Editing a minibinder against an SCP2 sterol-binding domain

The target was an SCP2 sterol-binding domain-containing protein from Actinomycetota, possibly a single domain of a larger chain.

Target sequence: MAESVQEFFKELPGRADQSKTAGMNNSYLFDIEGAGQWLVAVEDGTVNVSEGGGDADTTITTSEETMMAVVRGEQNPTTAYMTGKLKIKGDMGAAMKLQKLF

Starting 93-residue minibinder: SEEEEASEAAERELLRVIDEKAEKLKEQLESQPLSEDIHDKIDEVFERLKNHVQRVAERKGKLNEESMERVADRFWERMDELFEVIERKREEQ

The predicted pose of the binder on its target:
């Protein structure tokens, strides 16, 4: 299990289930307040992560604390979205597919 | 009843958030060929979600973390169904 946001994004390409991400063609900007920005591109089962900001289909904005709680399974990400702890801008359909990466 | 007032405030805020997200979704989809059918579907989904929130608040006397998670799970389930419909119609073009 990742112990930091940085570790999570570093490990994500190798942890992603290729069968679950097959058919996806989406890009995400994760703007983690207090930690940094990561671009995640999912192209038909291949997950590529680069550190730093940029253009993406969907932007996910949240705190480092909320992100780590979600990664650890301590925070339901949909509840975080509904209560404003996690913000989603852009392609909501792509956002719905994000759960396939966890 | 300070607890009751807090629960009623949480309910009002959640209903407001549900409306806000419905409007943002409609704006995102406005330019697509499916907009009219999808607007009706969005309204149906969010109306049912709001009814669910109200039933939970009435039965439990308050919205707590467990009931919020059930609301969130129902929301995600309905949204997943909606976007499966959208994907299917795009492939027909």
């Amino acid at each position: 299990m990742a112990e930091s946001v940085q570790e999570f994004f570093k490990e994500l390409p190798g942890r992603a289930d290729q069968s679950k991400t097959a058919g996806m063609n989406n890009s995400y900007l994760f703007d983690i307040e207090g930690a940094g920005q990561w671009l995640v591109a999912v192209e038909d089962g291949t997950v590529n992560v680069s550190e730093g900001g940029g253009d993406a289909d969907t932007t996910i904005t949240t705190s480092e604390e909320t992100m780590m709680a979600v990664v650890r399974g301590e925070q339901n990400p949909t509840t975080a979205y509904m209560t404003g702890k996690l913000k989603i801008k852009g392609d909501m359909g792509a956002a719905m597919k994000l759960q396939k990466l966890f | 009843s300070e607890e009751e007032e807090a629960s009623e405030a949480a309910e009002r805020e959640l209903l407001r958030v549900i409306d806000e997200k419905a409007e943002k979704l409609k704006e995102q989809l406005e330019s697509q060929p499916l907009s009219e059918d999808i607007h009706d579907k969005i309204d149906e989904v969010f109306e049912r979600l709001k009814n669910h929130v109200q039933r939970v608040a009435e039965r439990k006397g308050k919205l707590n973390e467990e009931s919020m998670e059930r609301v969130a799970d129902r929301f995600w389930e309905r949204m997943d169904e909606l976007f499966e419909v959208i994907e299917r119609k795009r492939e027909e073009q």

The site on the target comprised helical residues T78, T79, Y81, M82, T83, M92, G93, M96, K97 and Q99, strand residue I88, and loop residues N76, G84, G90 and D91. All structures and effects on binding below were computed, not measured, and reflect how a structure prediction model judged the interface. Each design was compared with the parent sequence, the best one so far, and every edit was in the binder.

1. K21H, in helix 1, scored below the parent sequence. Neither the starting lysine design nor the histidine version could be placed reliably on the target, so there were no contacts to explain the drop.

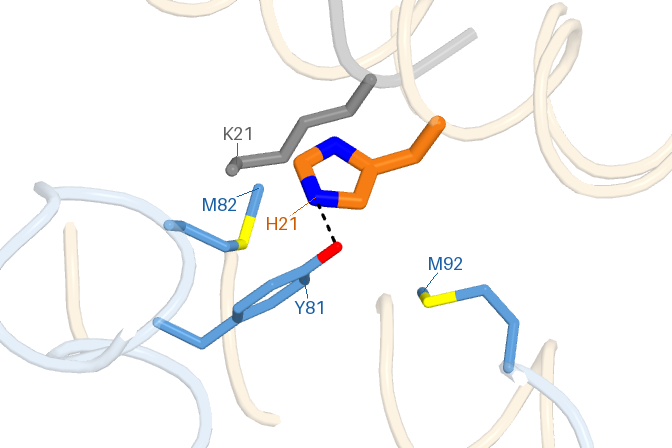
The K21H edit near target Y81, M82 and M92, with the old side chain in gray, the new one in orange and target residues in blue. In every panel, a dashed line is a polar contact in that particular model; the text goes by what most predictions agree on, which may be fewer bonds.

2. With K21F, predicted binding was improved. The binder now had a defined pose, with F21 resting against target Y81 and M92. An uncharged side chain able to engage this aromatic and methionine surface probably helped to seat helix 1. K21F was carried forward.

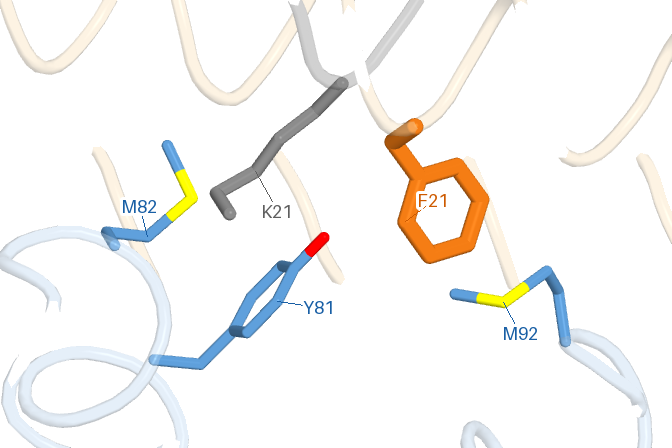
The K21F edit with target Y81, M82 and M92.

3. Together, L14A, I18H and A72T were predicted to diminish binding sharply. L14 and I18 in helix 1 had both leaned on target M82, and A72 in helix 3 had lain against target T78 and T79. The pose became uncertain. Less nonpolar cover for M82 or crowding at position 72 could have been responsible, but the edits were not separated.

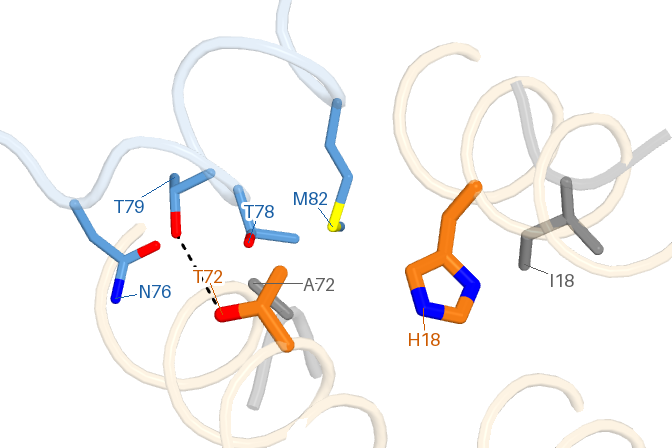
The A72T and I18H edits with target N76, T78, T79 and M82.

4. K24W scored below its parent. In helix 1, K24 had hydrogen-bonded to the backbone of target I88 while touching M92. With tryptophan, no dependable pose emerged, perhaps because a rigid ring could not reach the backbone as lysine's flexible amine had.

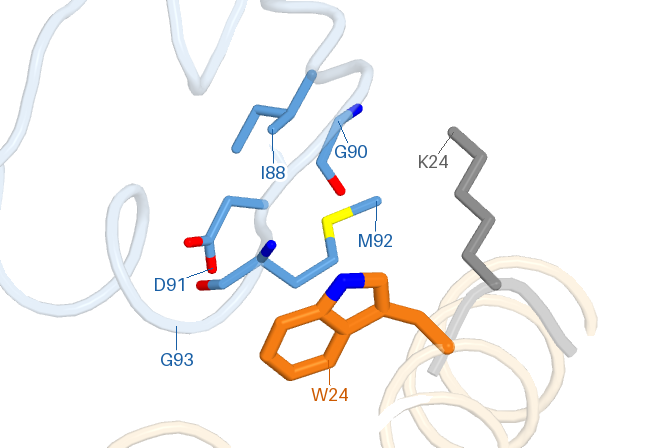
The K24W edit with target I88, G90, D91, M92 and G93.

5. Predicted binding was greatly reduced by Q28R. Q28, in helix 1, had lain against target D91 and hydrogen-bonded to it and to the M92 backbone. Arginine might seem a natural partner for aspartate, yet the model could no longer place the binder. The longer side chain may not have fitted this loop.

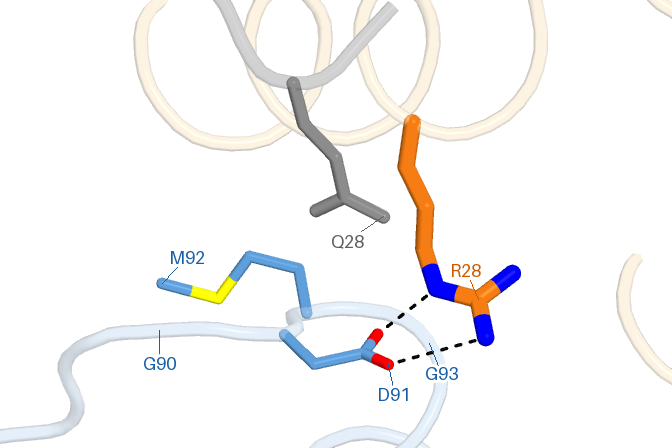
The Q28R edit with target G90, D91, M92 and G93.

6. E69P was predicted to diminish binding. E69, in helix 3, had only grazed target N76 and T79, but the proline design had no reliable pose. Proline lacks a backbone NH and may have disturbed the helix, besides removing a polar side chain.

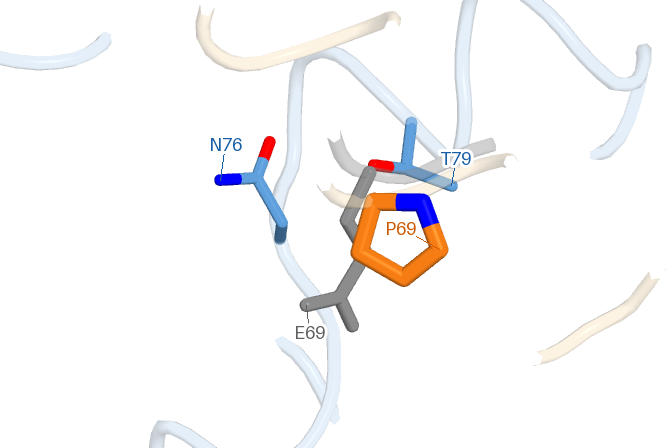
The E69P edit with target N76 and T79.

7. The combination of L25I, A72K and F75T scored far below the parent sequence. L25 in helix 1 had brushed target M92, while in helix 3, A72 had met target T78 and T79, and F75 had covered M82. The pose was now unresolved. A long, charged residue in alanine's space and the loss of an aromatic ring were both plausible causes, though neither was isolated.

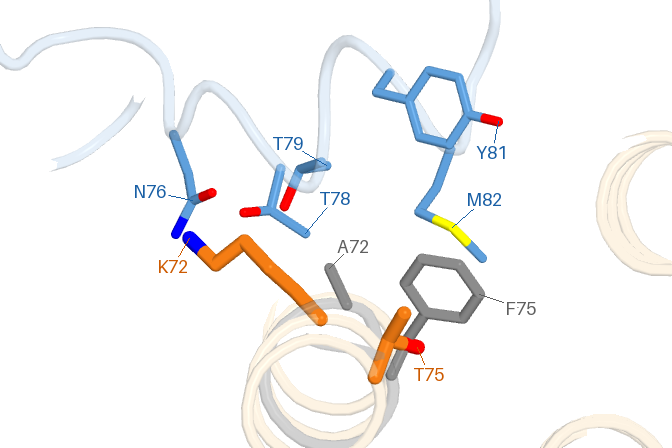
The A72K and F75T edits, overlaid on the earlier design's pose, with target N76, T78, T79, Y81 and M82.

8. W76L, in helix 3, was predicted to boost binding. Tryptophan had touched target T78, M96 and Q99, and leucine kept only M96 and Q99. Elsewhere, binder E13 gained contact with target T83, and binder F75 with M96. The smaller nonpolar side chain may have let the helices settle closer. W76L joined the parent sequence.

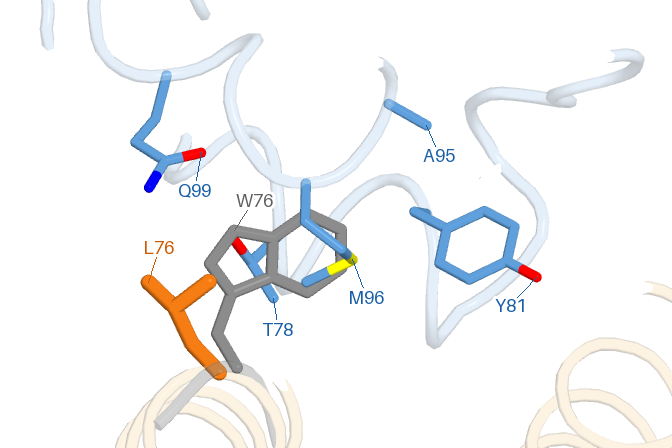
The W76L edit with target T78, Y81, A95, M96 and Q99.

9. F21T left predicted binding essentially unchanged. F21 had by now been touching target Y81, M92 and M96, whereas threonine hydrogen-bonded to Y81. Binder V71 picked up target M82, and binder L76 lost Q99. A polar link to the tyrosine apparently could substitute for the ring's contacts, but the parent kept F21.

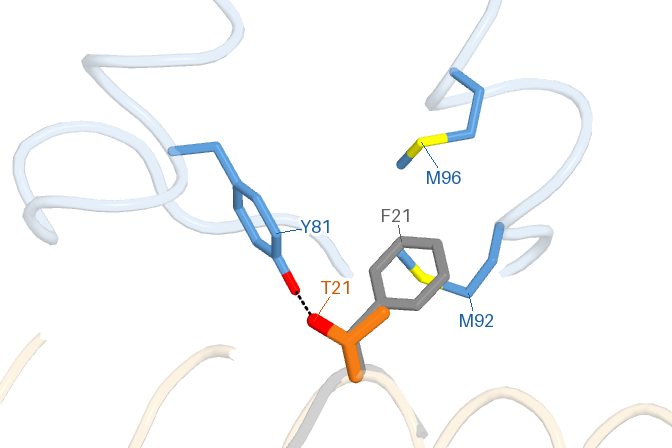
The F21T edit with target Y81, M92 and M96.

10. E13Q, in helix 1, scored above the parent sequence. Glutamine kept glutamate's contact with target T83 and added a hydrogen bond to the M82 backbone, while binder E69 settled against target T79. Unlike a carboxylate, an amide can donate to a backbone carbonyl, which probably explained the gain. The edit was retained.

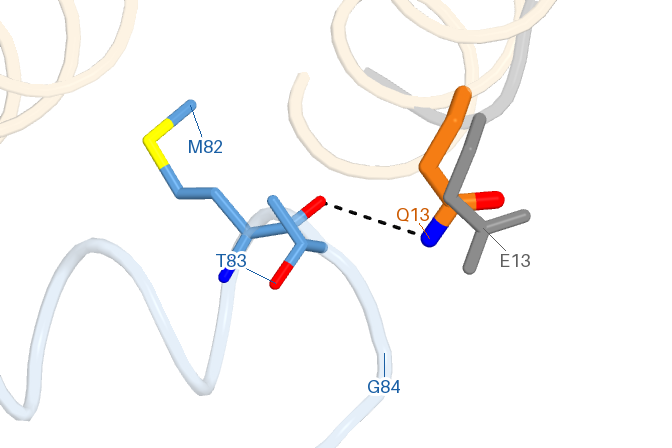
The E13Q edit with target M82, T83 and G84.

11. With P33G, predicted binding was reduced. Neither residue at this binder loop position made lasting contact with the target, but Q13 lost its hydrogen bond to the target M82 backbone. A more flexible loop may have altered how helix 1 was held.

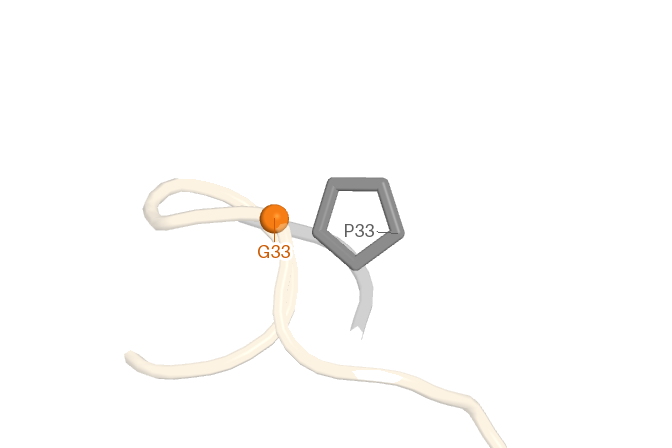
The P33G edit, with no target residue close enough to be drawn.

12. F21P scored far below its parent. Where phenylalanine had met target Y81, M92 and M96, proline left the binder without a trustworthy pose. Since threonine had been tolerated, distortion of helix 1 was a likelier cause than loss of the ring alone.

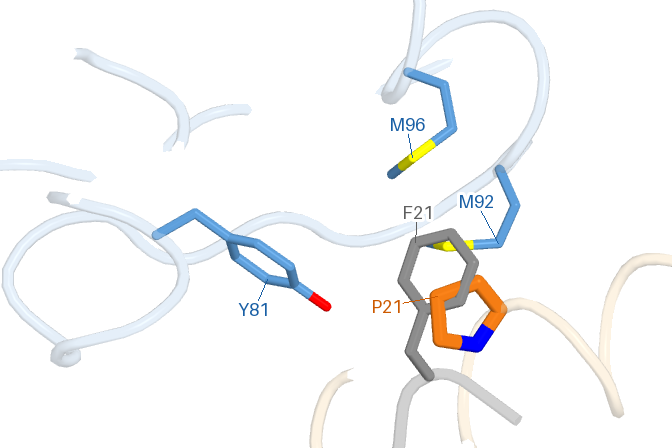
The F21P edit with target Y81, M92 and M96.

13. Q28N, M79L and D80V together improved predicted binding. N28 gave up glutamine's contacts with target D91, kept the hydrogen bond to the M92 backbone and added one to the G90 backbone. In helix 3, L79 met target M96 as methionine had, and V80 skimmed M96 and Q99, where aspartate had made no consistent contact. Binder F75 lost M96. The shorter amide may have suited the loop, and the aliphatic residues the methionine, but none could be credited alone. All three were carried forward.

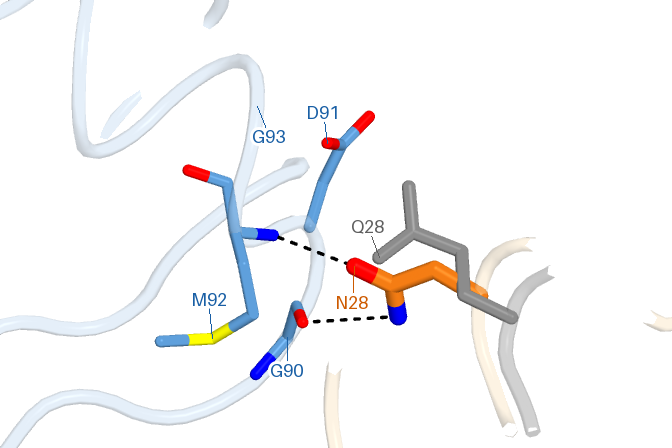
The Q28N edit with target G90, D91, M92 and G93.

14. I86V, in helix 3, was predicted to diminish binding substantially. Neither side chain had a persistent target contact, although Q13 again lost its bond to the target M82 backbone. The contacts did not explain so large a drop from removing one methyl group.

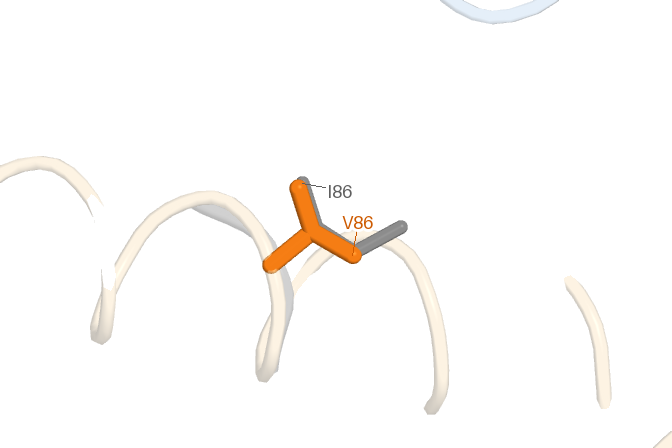
The I86V edit, with no target residue near enough to be drawn.

15. K24L scored below the parent sequence. Leucine preserved the contact with target M92 but could not hydrogen-bond to the I88 backbone. Alongside K24W, this suggested that lysine's polar tip mattered as well as its nonpolar stem.

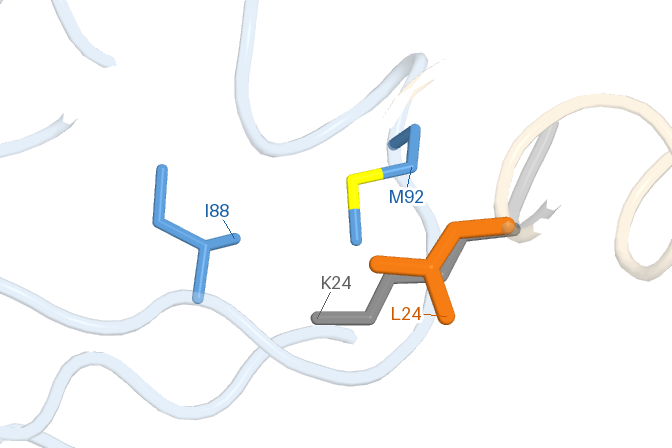
The K24L edit with target I88 and M92.

16. Predicted binding was strongly reduced by V17T, L76W and F83H combined. In helix 1, T17 kept valine's contacts with target Y81 and M82 and bonded to the M82 backbone, while Q13 lost its bond there. Binder W76 added target Q99 to leucine's M96 contact. In helix 3, binder F83 had covered target M92, G93 and M96, whereas histidine touched M96 and K97. Added bulk or a more polar ring may have fitted poorly, but this design could not assign the loss.

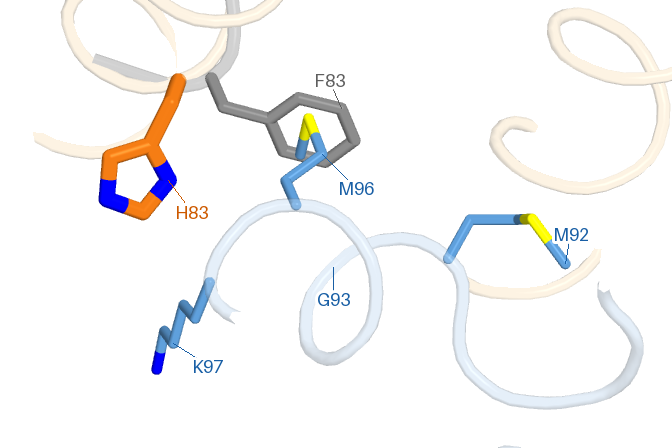
The F83H edit with target M92, G93, M96 and K97.

17. With V17T alone, predicted binding was about unchanged. Threonine again kept target Y81 and M82 and took over the M82 backbone bond from Q13, which gained contact with target T83. This looked like an even trade, so the previous drop probably involved L76W, F83H or both. The parent kept V17.

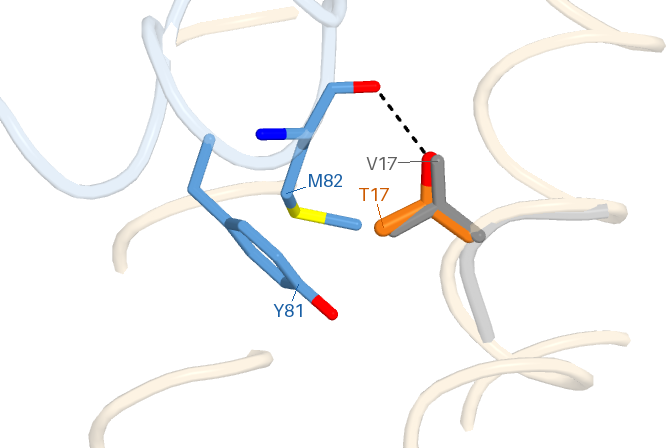
The V17T edit with target Y81 and M82.

The best sequence was design 13, carrying E13Q, K21F, Q28N, W76L, M79L and D80V. It scored far above the start, and its interface was predicted with confidence.

Final sequence: SEEEEASEAAERQLLRVIDEFAEKLKENLESQPLSEDIHDKIDEVFERLKNHVQRVAERKGKLNEESMERVADRFLERLVELFEVIERKREEQ

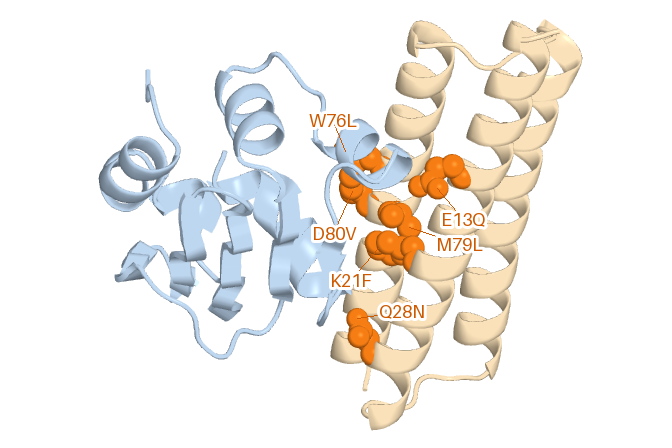
The whole final complex, with the target in pale blue, the binder in pale orange and side chains that differ from the start as orange spheres.

For this target, the predictions favored nonpolar side chains on helices 1 and 3 covering its tyrosine and methionines. Binder L14, V17, I18 and F75 surrounded target M82, with V17, F75 and F21 also meeting Y81. Binder F21 and F83 covered target M92, and binder L76, L79 and F83 covered M96. Leucine was preferred to tryptophan at binder position 76, while threonine was tolerated at 17 and 21, where it formed hydrogen bonds.

Around that patch, the predictions favored polar groups that reached the target's backbone: glutamine at binder position 13 for M82, lysine at 24 for I88, and an amide at 28 for the stretch from G90 to M92. In the final model, binder E69 and D73 also hydrogen-bonded to target N76, and E69 to target T79. The small binder A72 sat against target T78 and T79, though larger residues there were only tried alongside other edits.

The predictions argued against helical prolines at binder positions 21 and 69, histidine at 21, hydrophobic replacements for K24 and arginine at 28. They also favored keeping binder P33 and I86, even though neither made lasting contact with the target.